# Side-chain choices in a minibinder against a HicB-like antitoxin

The target is a bacterial protein containing a HicB-like antitoxin domain of a toxin-antitoxin system.

Target sequence: MANYIAIVHKDTKSDFGVSFPDFPGCITAGINIDEAKDMAQEALALHIQGMFEDGESLPTPSKLEEIMADPDFADAAAYLVVDVPDAKPRTVRVNITVPEITLKQIDAAAKKRGMSRSSFLVHAAQNAIQSNQSDASI

Starting binder sequence: SINDLKDMKDQLLRYVDEGDVDAVREIFREIRKYFKRNSGEFDSNLEEMEIMGFIKRQYVAFMAQQ

Here is the predicted structure of the unmutated complex.
């Protein structure tokens, strides 16, 4: 089970805001600390689901002591440890036969995007599956 | 900007009221991408955090009923 650190933001008139240093743009809020904790869990799960749908990999969790030492986060009212259920899909090794010219094109495109061959192929296939499902919908 | 977020919230609420599952899913995906592109602006703004919390609650409640 992976966990990530959330930062709680609060001033005297606000709700309890939540952000995740490891997930830019993953933000939420709660009206009290109990709700903020629940909202943080839900927000992270939804954000990770969206990342997987877009073919993105999870970042390495930042260490709490690194976040606490970072002046960019000096305004933190609290820190939360947010568990994400281990949703890592089972990966299966497969062997495929690919024309040599096509493989070189795949590798060049993967390198241009900073991706491994495997990640590029999975991402491209997921996009094609989603498009075909949309086109096939009646 | 906060106005863009409010427009996206209103759009999501319209689709929820219409019961259009595909539109709700698509607008929520667009909201996530918008925040990713603009993360430096949003990760320190409490009002945007509050609006995003509301959006996520509406999305989860709607999708749970489908």
């Amino acid at each position: 089970m992976a966990n990530y650190i959330a930062i709680v933001h609060k001033d005297t008139k606000s709700d309890f805001g939540v952000s995740f240093p490891d997930f830019p743009g993953c933000i939420t809020a709660g009206i009290n600390i109990d709700e903020a904790k629940d909202m943080a869990q839900e927000a992270l799960a939804l954000h990770i689901q969206g990342m997987f749908e877009d073919g993105e990999s999870l970042p390495t969790p930042s260490k709490l002591e690194e976040i606490m030492a970072d002046p960019d986060f000096a305004d933190a009212a609290a820190y939360l440890v947010v568990d994400v259920p281990d949703a890592k899909p089972r990966t299966v090794r497969v062997n495929i036969t690919v024309p040599e010219i096509t493989l070189k094109q795949i590798d060049a495109a993967a390198k241009k995007r900073g991706m491994s061959r495997s990640s590029f192929l999975v991402h491209a296939a997921q996009n094609a599956i989603q498009s075909n499902q949309s086109d096939a919908s009646i | 900007s906060i106005n863009d977020l409010k427009d996206m919230k209103d759009q999501l609420l319209r689709y929820v009221d219409e019961g259009d599952v595909d539109a709700v899913r698509e607008i929520f995906r667009e909201i996530r991408k918008y925040f990713k592109r603009n993360s430096g602006e949003f990760d320190s703004n409490l009002e945007e955090m509050e609006i995003m919390g509301f959006i996520k609650r509406q999305y989860v409640a709607f999708m749970a009923q489908q």

All structures and effects on binding described here are inferred by computation, and none has been measured.

## Around target P24 to I27

Binder F35, in helix 2, rests against target G25 and I27. How does F35L, which trades its aromatic ring for a smaller aliphatic side chain, compare with the starting design?

The calculation strongly favors it, and this design becomes the reference, the best so far and the basis for further mutations. L35 touches the same target residues, so the contacts alone do not explain the gain. Leucine may simply fit this surface more comfortably than a broad, rigid ring.

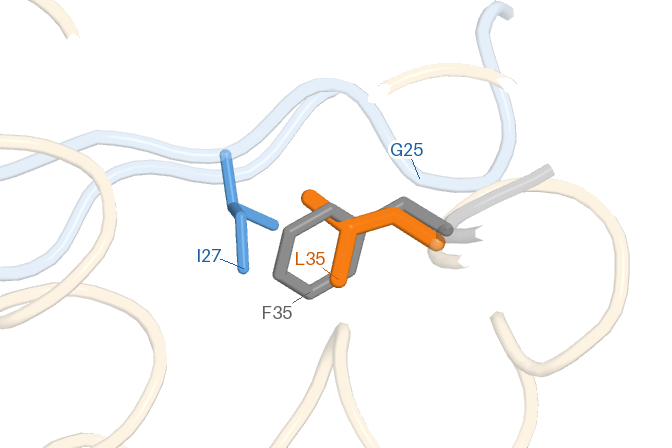
F35L beside target G25 and I27, with the old side chain in gray, the new one in orange and target residues in blue. Only one of the repeated predictions is pictured each time, with dashes for its possible hydrogen bonds; the description keeps to bonds found in a majority of the models.

In helix 3, binder K56 hydrogen-bonds to the backbone of target I27 and lies against target A43 and L46. What happens when K56G removes the side chain?

Predicted binding is greatly reduced, and K56 stays. The mutant cannot be placed on the target with confidence, so its contacts are unknown. Glycine presumably leaves a gap in the interface, and its flexibility may also weaken the helix.

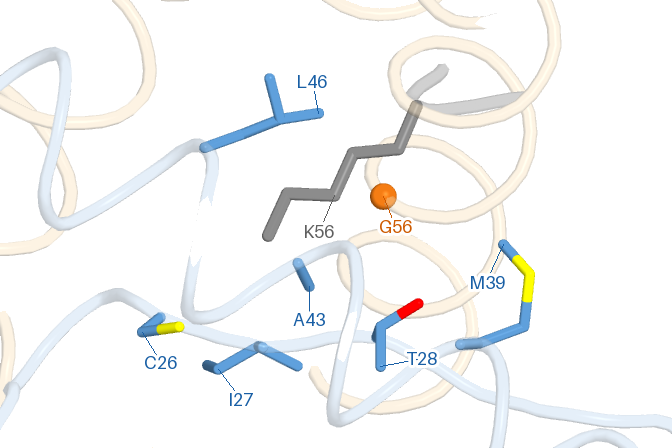
K56G, with target C26, I27, T28, M39, A43 and L46.

The small binder residue S39 sits against P24 in a target loop. How does the long, charged side chain of S39R fare here?

The design ranks lower and is set aside. R39 still meets target P24, and binder M49 gains contact with target V18, but binder R32 loses a hydrogen bond to the backbone of target G50. These shifts suggest that making room for arginine disturbs how the binder sits.

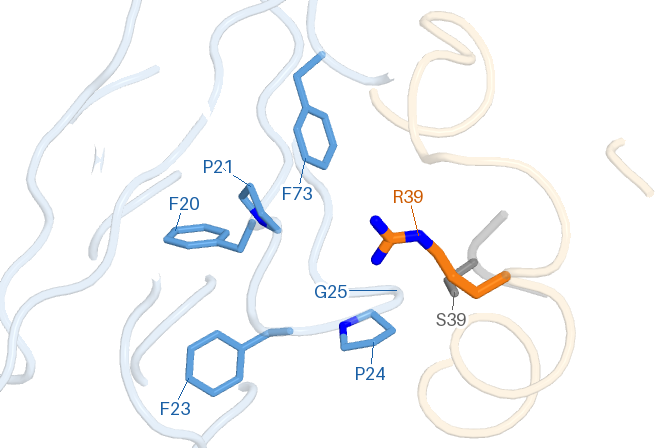
S39R, with target P24 and surrounding residues including F23 and G25.

## The ends of helix 3 and the flank of helix 2

Early in helix 3, binder L46 contacts target H9, D11 and S14. What does the larger ring of L46F do?

Predicted binding is essentially unchanged, so the reference keeps leucine. F46 holds the same partners and adds target K10. Touching more of this polar loop seems to bring no net benefit.

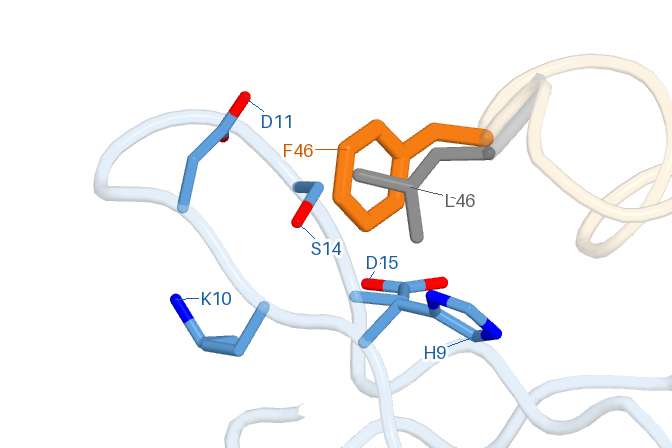
L46F, with target H9, K10, D11, S14 and D15.

At the other end of that helix, binder A64 has no lasting contact with the target. Does the extra bulk of A64V matter?

The design ranks about level with the reference and is not kept. V64 also finds no steady partner, which probably explains the indifference. Elsewhere, binder L46 picks up target K10 without evident benefit.

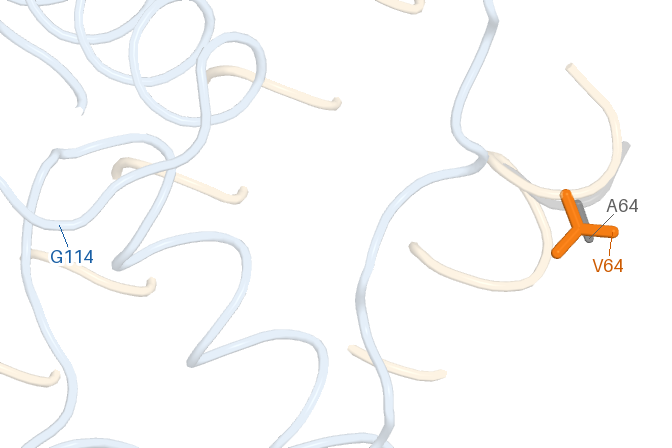
A64V, shown with target G114.

Binder R29, in helix 2, only grazes the acidic target residues E53 and D54 in the reference. What follows from making it aromatic with R29Y?

The calculation disfavors the mutation, and R29 remains. Y29 hydrogen-bonds to target D54 and binder L46 reaches target K10, while binder R32 loses its salt bridge with target E56. A positive charge near this acidic patch may be worth more than a neutral hydrogen bond, even when direct contact is slight.

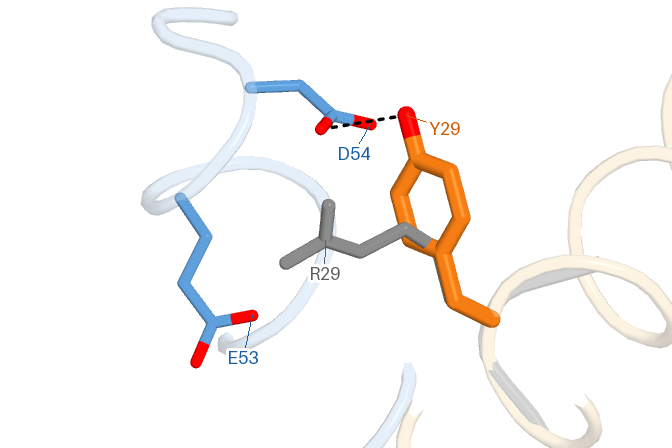
R29Y, with target E53 and D54.

## Helix 3 against the target helix around E42

Binder V60 leans on target E42. How does V60N, which puts a polar amide beside that glutamate, compare?

Predicted binding is reduced, so valine stays. N60 only brushes target E42 and L46. Binder L46 gains target K10, and binder R32 loses its hydrogen bond to the target G50 backbone. Valine probably suits the nonpolar stem of the glutamate, a reminder that a charged residue can also offer a packing surface.

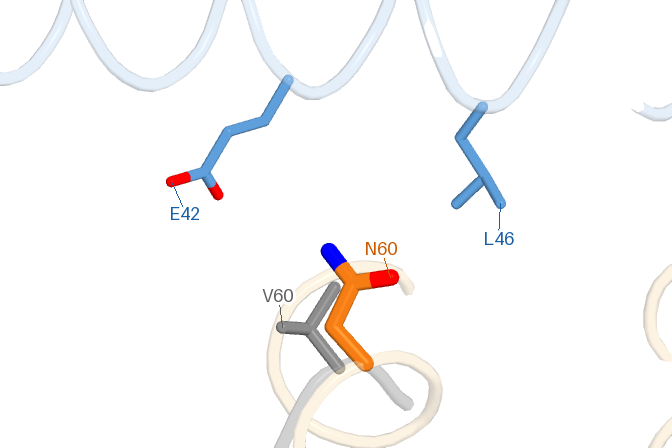
V60N, with target E42 and L46.

Binder K56 still bonds to the target I27 backbone and contacts target A43 and L46. What does K56Q do, with a shorter, neutral side chain?

It ranks far higher, and F35L/K56Q becomes the reference. Q56 hydrogen-bonds to target T28, E42 and the backbone of M39, while nestling against M39 and A43. Lysine can only donate hydrogen bonds, whereas an amide both donates and accepts them. Taken with the glycine result, this suggests that the site needs filling and prefers a well-matched polar group to a charge that is costly to bury.

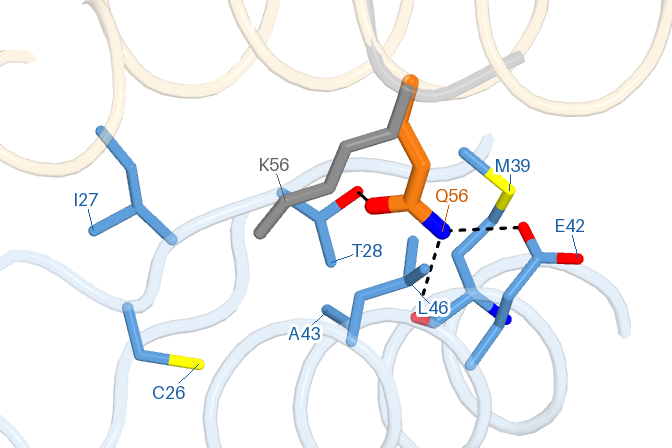
K56Q among target I27, T28, M39, E42, A43 and L46.

## The basic residues of helix 2

Binder R25 makes no steady contact with the target. Does the calculation distinguish it from the lysine of R25K?

The two designs rank about the same, and arginine is retained. K25 has no regular partner either, and it preserves the charge, so the target probably sees little difference.

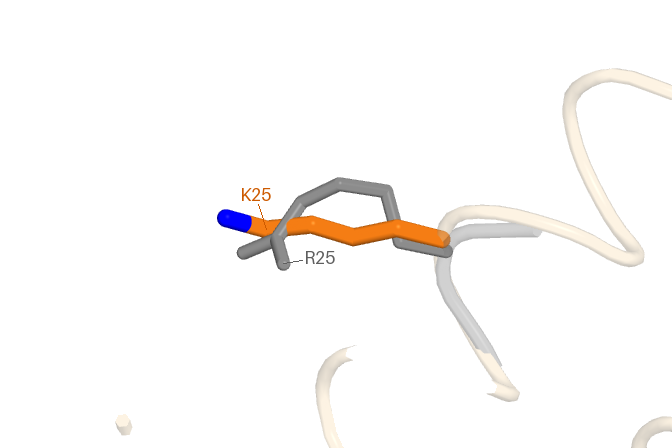
R25K, with no target residue near enough to be drawn.

Binder K33 also lacks a stable target partner. What if K33L replaces its charge with a hydrophobic group?

Predicted binding hardly moves, and the reference stands. L33 just skims target D54, apparently burying too little surface to matter.

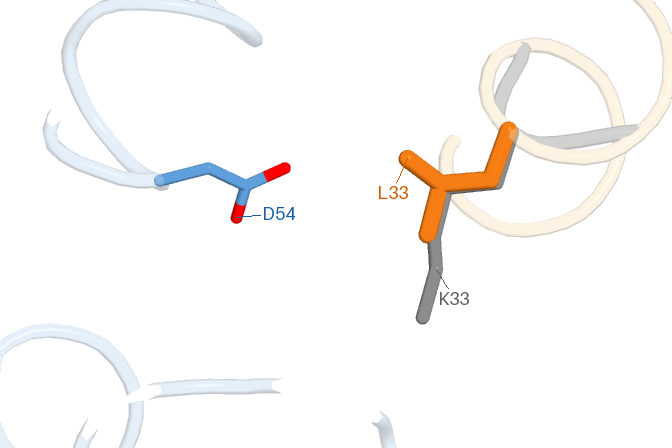
K33L, with target D54.

Binder R32 lies across target H47 and G50. What is the effect of taking its side chain away with R32G?

The calculation neither favors nor disfavors the design, and R32 is kept. G32 has no steady target contact, so the arginine's packing seems to add little overall. The cost of immobilizing a long, flexible side chain may offset what its contacts provide.

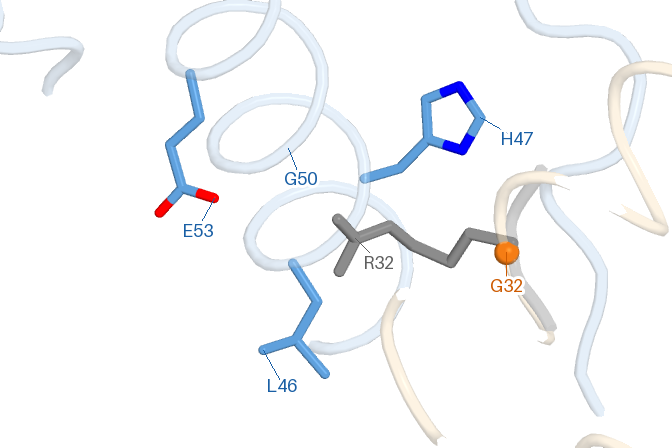
R32G, with target L46, H47, G50 and E53.

## Helix 3 beside target I27

Binder E48 makes only glancing contact with target I27. How does trimming it with E48A affect the ranking?

Predicted binding is improved, making F35L/E48A/K56Q the reference. A48 touches target I27 just as lightly, so the contacts offer no explanation. Alanine may stabilize the helix, or the loss of a negative charge may help near a target surface rich in acidic residues.

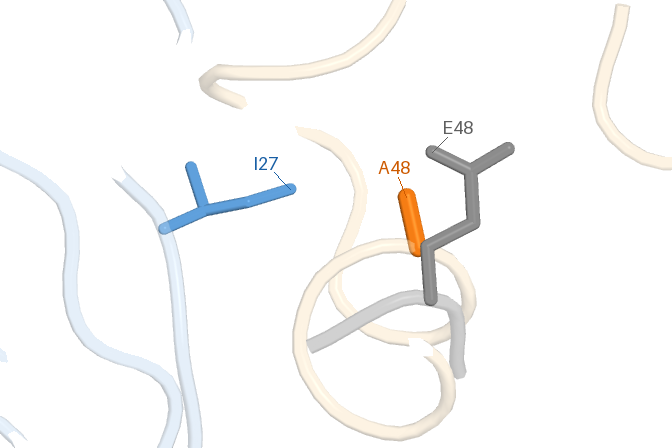
E48A, with target I27.

One turn along, binder M52 presses against target I27. What happens when M52I swaps its flexible chain for a branched one?

This design ties roughly with the reference, which keeps methionine. I52 also sits against target I27, suggesting that either hydrophobic shape can supply the contact.

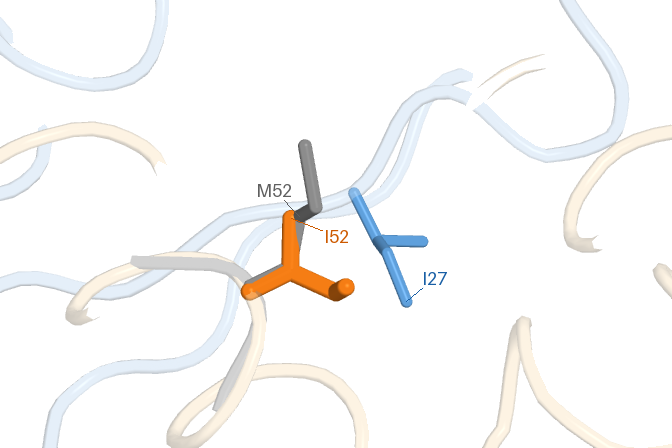
M52I, with target I27.

## The early and middle turns of helix 2

Binder R25 remains without a steady target partner. How does R25K behave now that E48A is present?

Predicted binding is again unchanged, and the mutation is dropped. K25 forms no lasting contact, consistent with a position outside the interface.

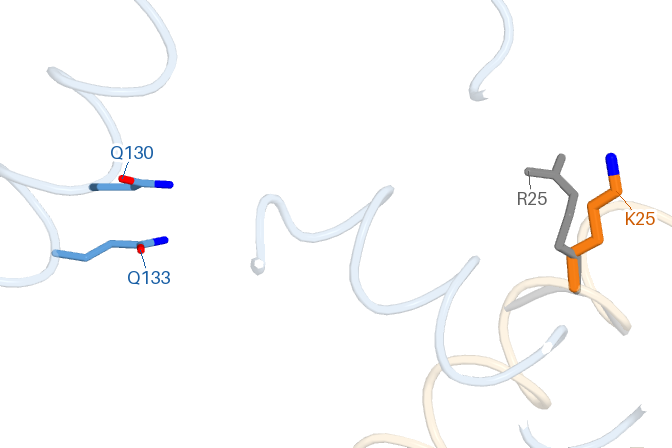
R25K, shown with target Q130 and Q133.

Binder D22, near the start of helix 2, has no persistent contact with the target. What does D22P do by constraining the backbone there?

The ranking stays about where it is, and D22 is retained. P22 does not engage the target either. Proline disrupts the middle of a helix but is often tolerated in the first turn, where its missing amide hydrogen is not needed, and that may apply here.

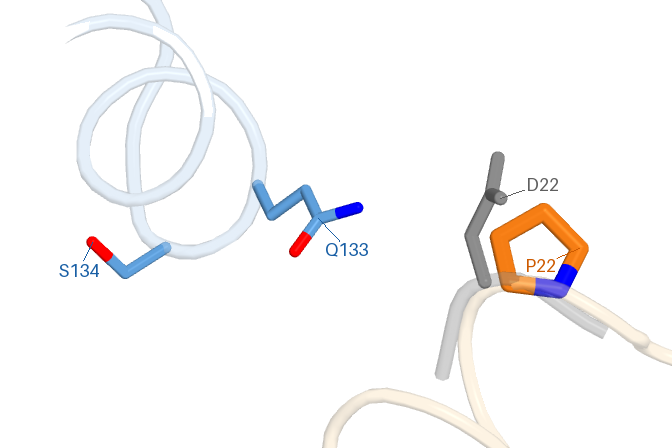
D22P, shown with target Q133 and S134.

In the current reference, binder R32 contacts target H47 and G50, hydrogen-bonds to the G50 backbone and forms a salt bridge with target D54. How does R32A compare?

It ranks about equally and is not adopted. A32 has no steady target contact, while binder R29 gains a salt bridge with target E53. That neighbor may compensate, but since glycine is also tolerated, the simpler inference is that R32 contributes less than its contacts suggest.

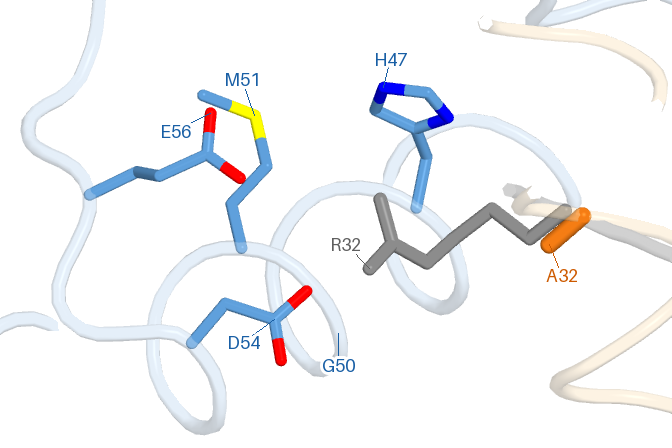
R32A, with target H47, G50, M51, D54 and E56.

## Helix 3 at the target loop from K10 to D15

Binder L46 now lies along target H9, K10, D11 and S14. What comes of the more flexible side chain of L46M?

The calculation shows no clear preference, so leucine stays. M46 keeps target H9, K10 and S14 and exchanges D11 for G17. As with phenylalanine, this surface appears to accommodate differently shaped hydrophobic groups.

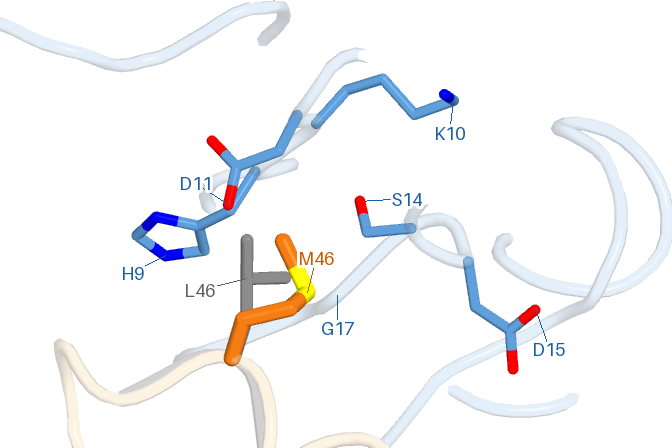
L46M, with target H9, K10, D11, S14, D15 and G17.

Binder E50 touches target D15 and hydrogen-bonds to its backbone, which brings like charges close together. What does reversing the charge with E50K do?

Predicted binding is about the same, and the reference holds. K50 only grazes target D15 and A29. Binder R32 gains a salt bridge with target E56, binder M49 gains target V18, and binder L46 loses target K10. Relief of the repulsion may be balanced by the lost hydrogen bond and packing.

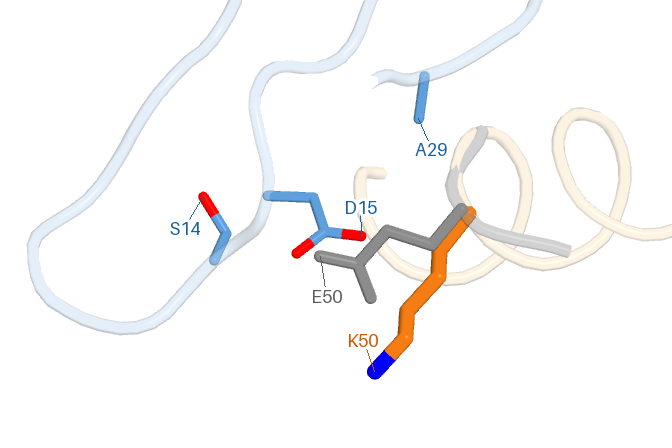
E50K, with target S14, D15 and A29.

## The interface as a whole

The highest-ranked design is F35L/E48A/K56Q. Its predicted binding is greatly improved over the start, and its interface is modelled with confidence.

Final binder sequence: SINDLKDMKDQLLRYVDEGDVDAVREIFREIRKYLKRNSGEFDSNLEAMEIMGFIQRQYVAFMAQQ

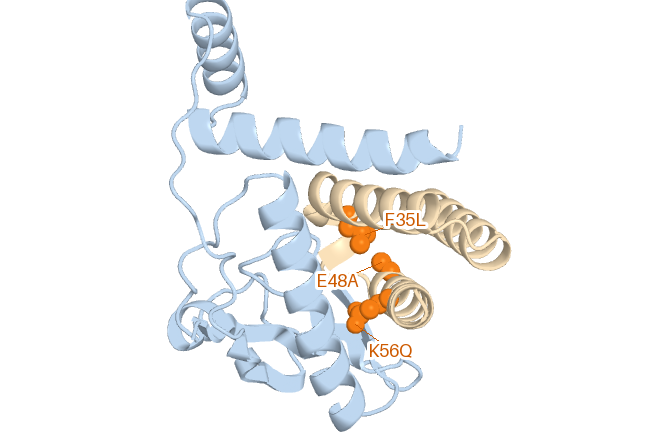
The final complex, with the target in pale blue, the binder in pale orange and the side chains of F35L/E48A/K56Q as orange spheres.

The predictions favor a binder that covers the region around target I27 with hydrophobic side chains at positions 35, 49 and 52. Leucine is much preferred to phenylalanine at 35, while methionine and isoleucine serve equally at 52. Next to this patch, the calculation strongly favors glutamine at binder position 56, where it can bond to target T28, M39 and E42. It also prefers valine to asparagine at binder position 60, alanine to glutamate at 48, and arginine to tyrosine at 29, facing the acidic patch around target D54.

There is more freedom at binder position 46, which accepts leucine, phenylalanine or methionine, and at 32 and 50, where the modelled polar contacts can be given up at little cost. The mutations tried at binder positions 22, 25, 33 and 64 make little difference. The predictions argue most strongly against emptying position 56 with glycine, and also against a bulky arginine at 39, a polar amide at 60 and trading the charge at 29 for a tyrosine ring.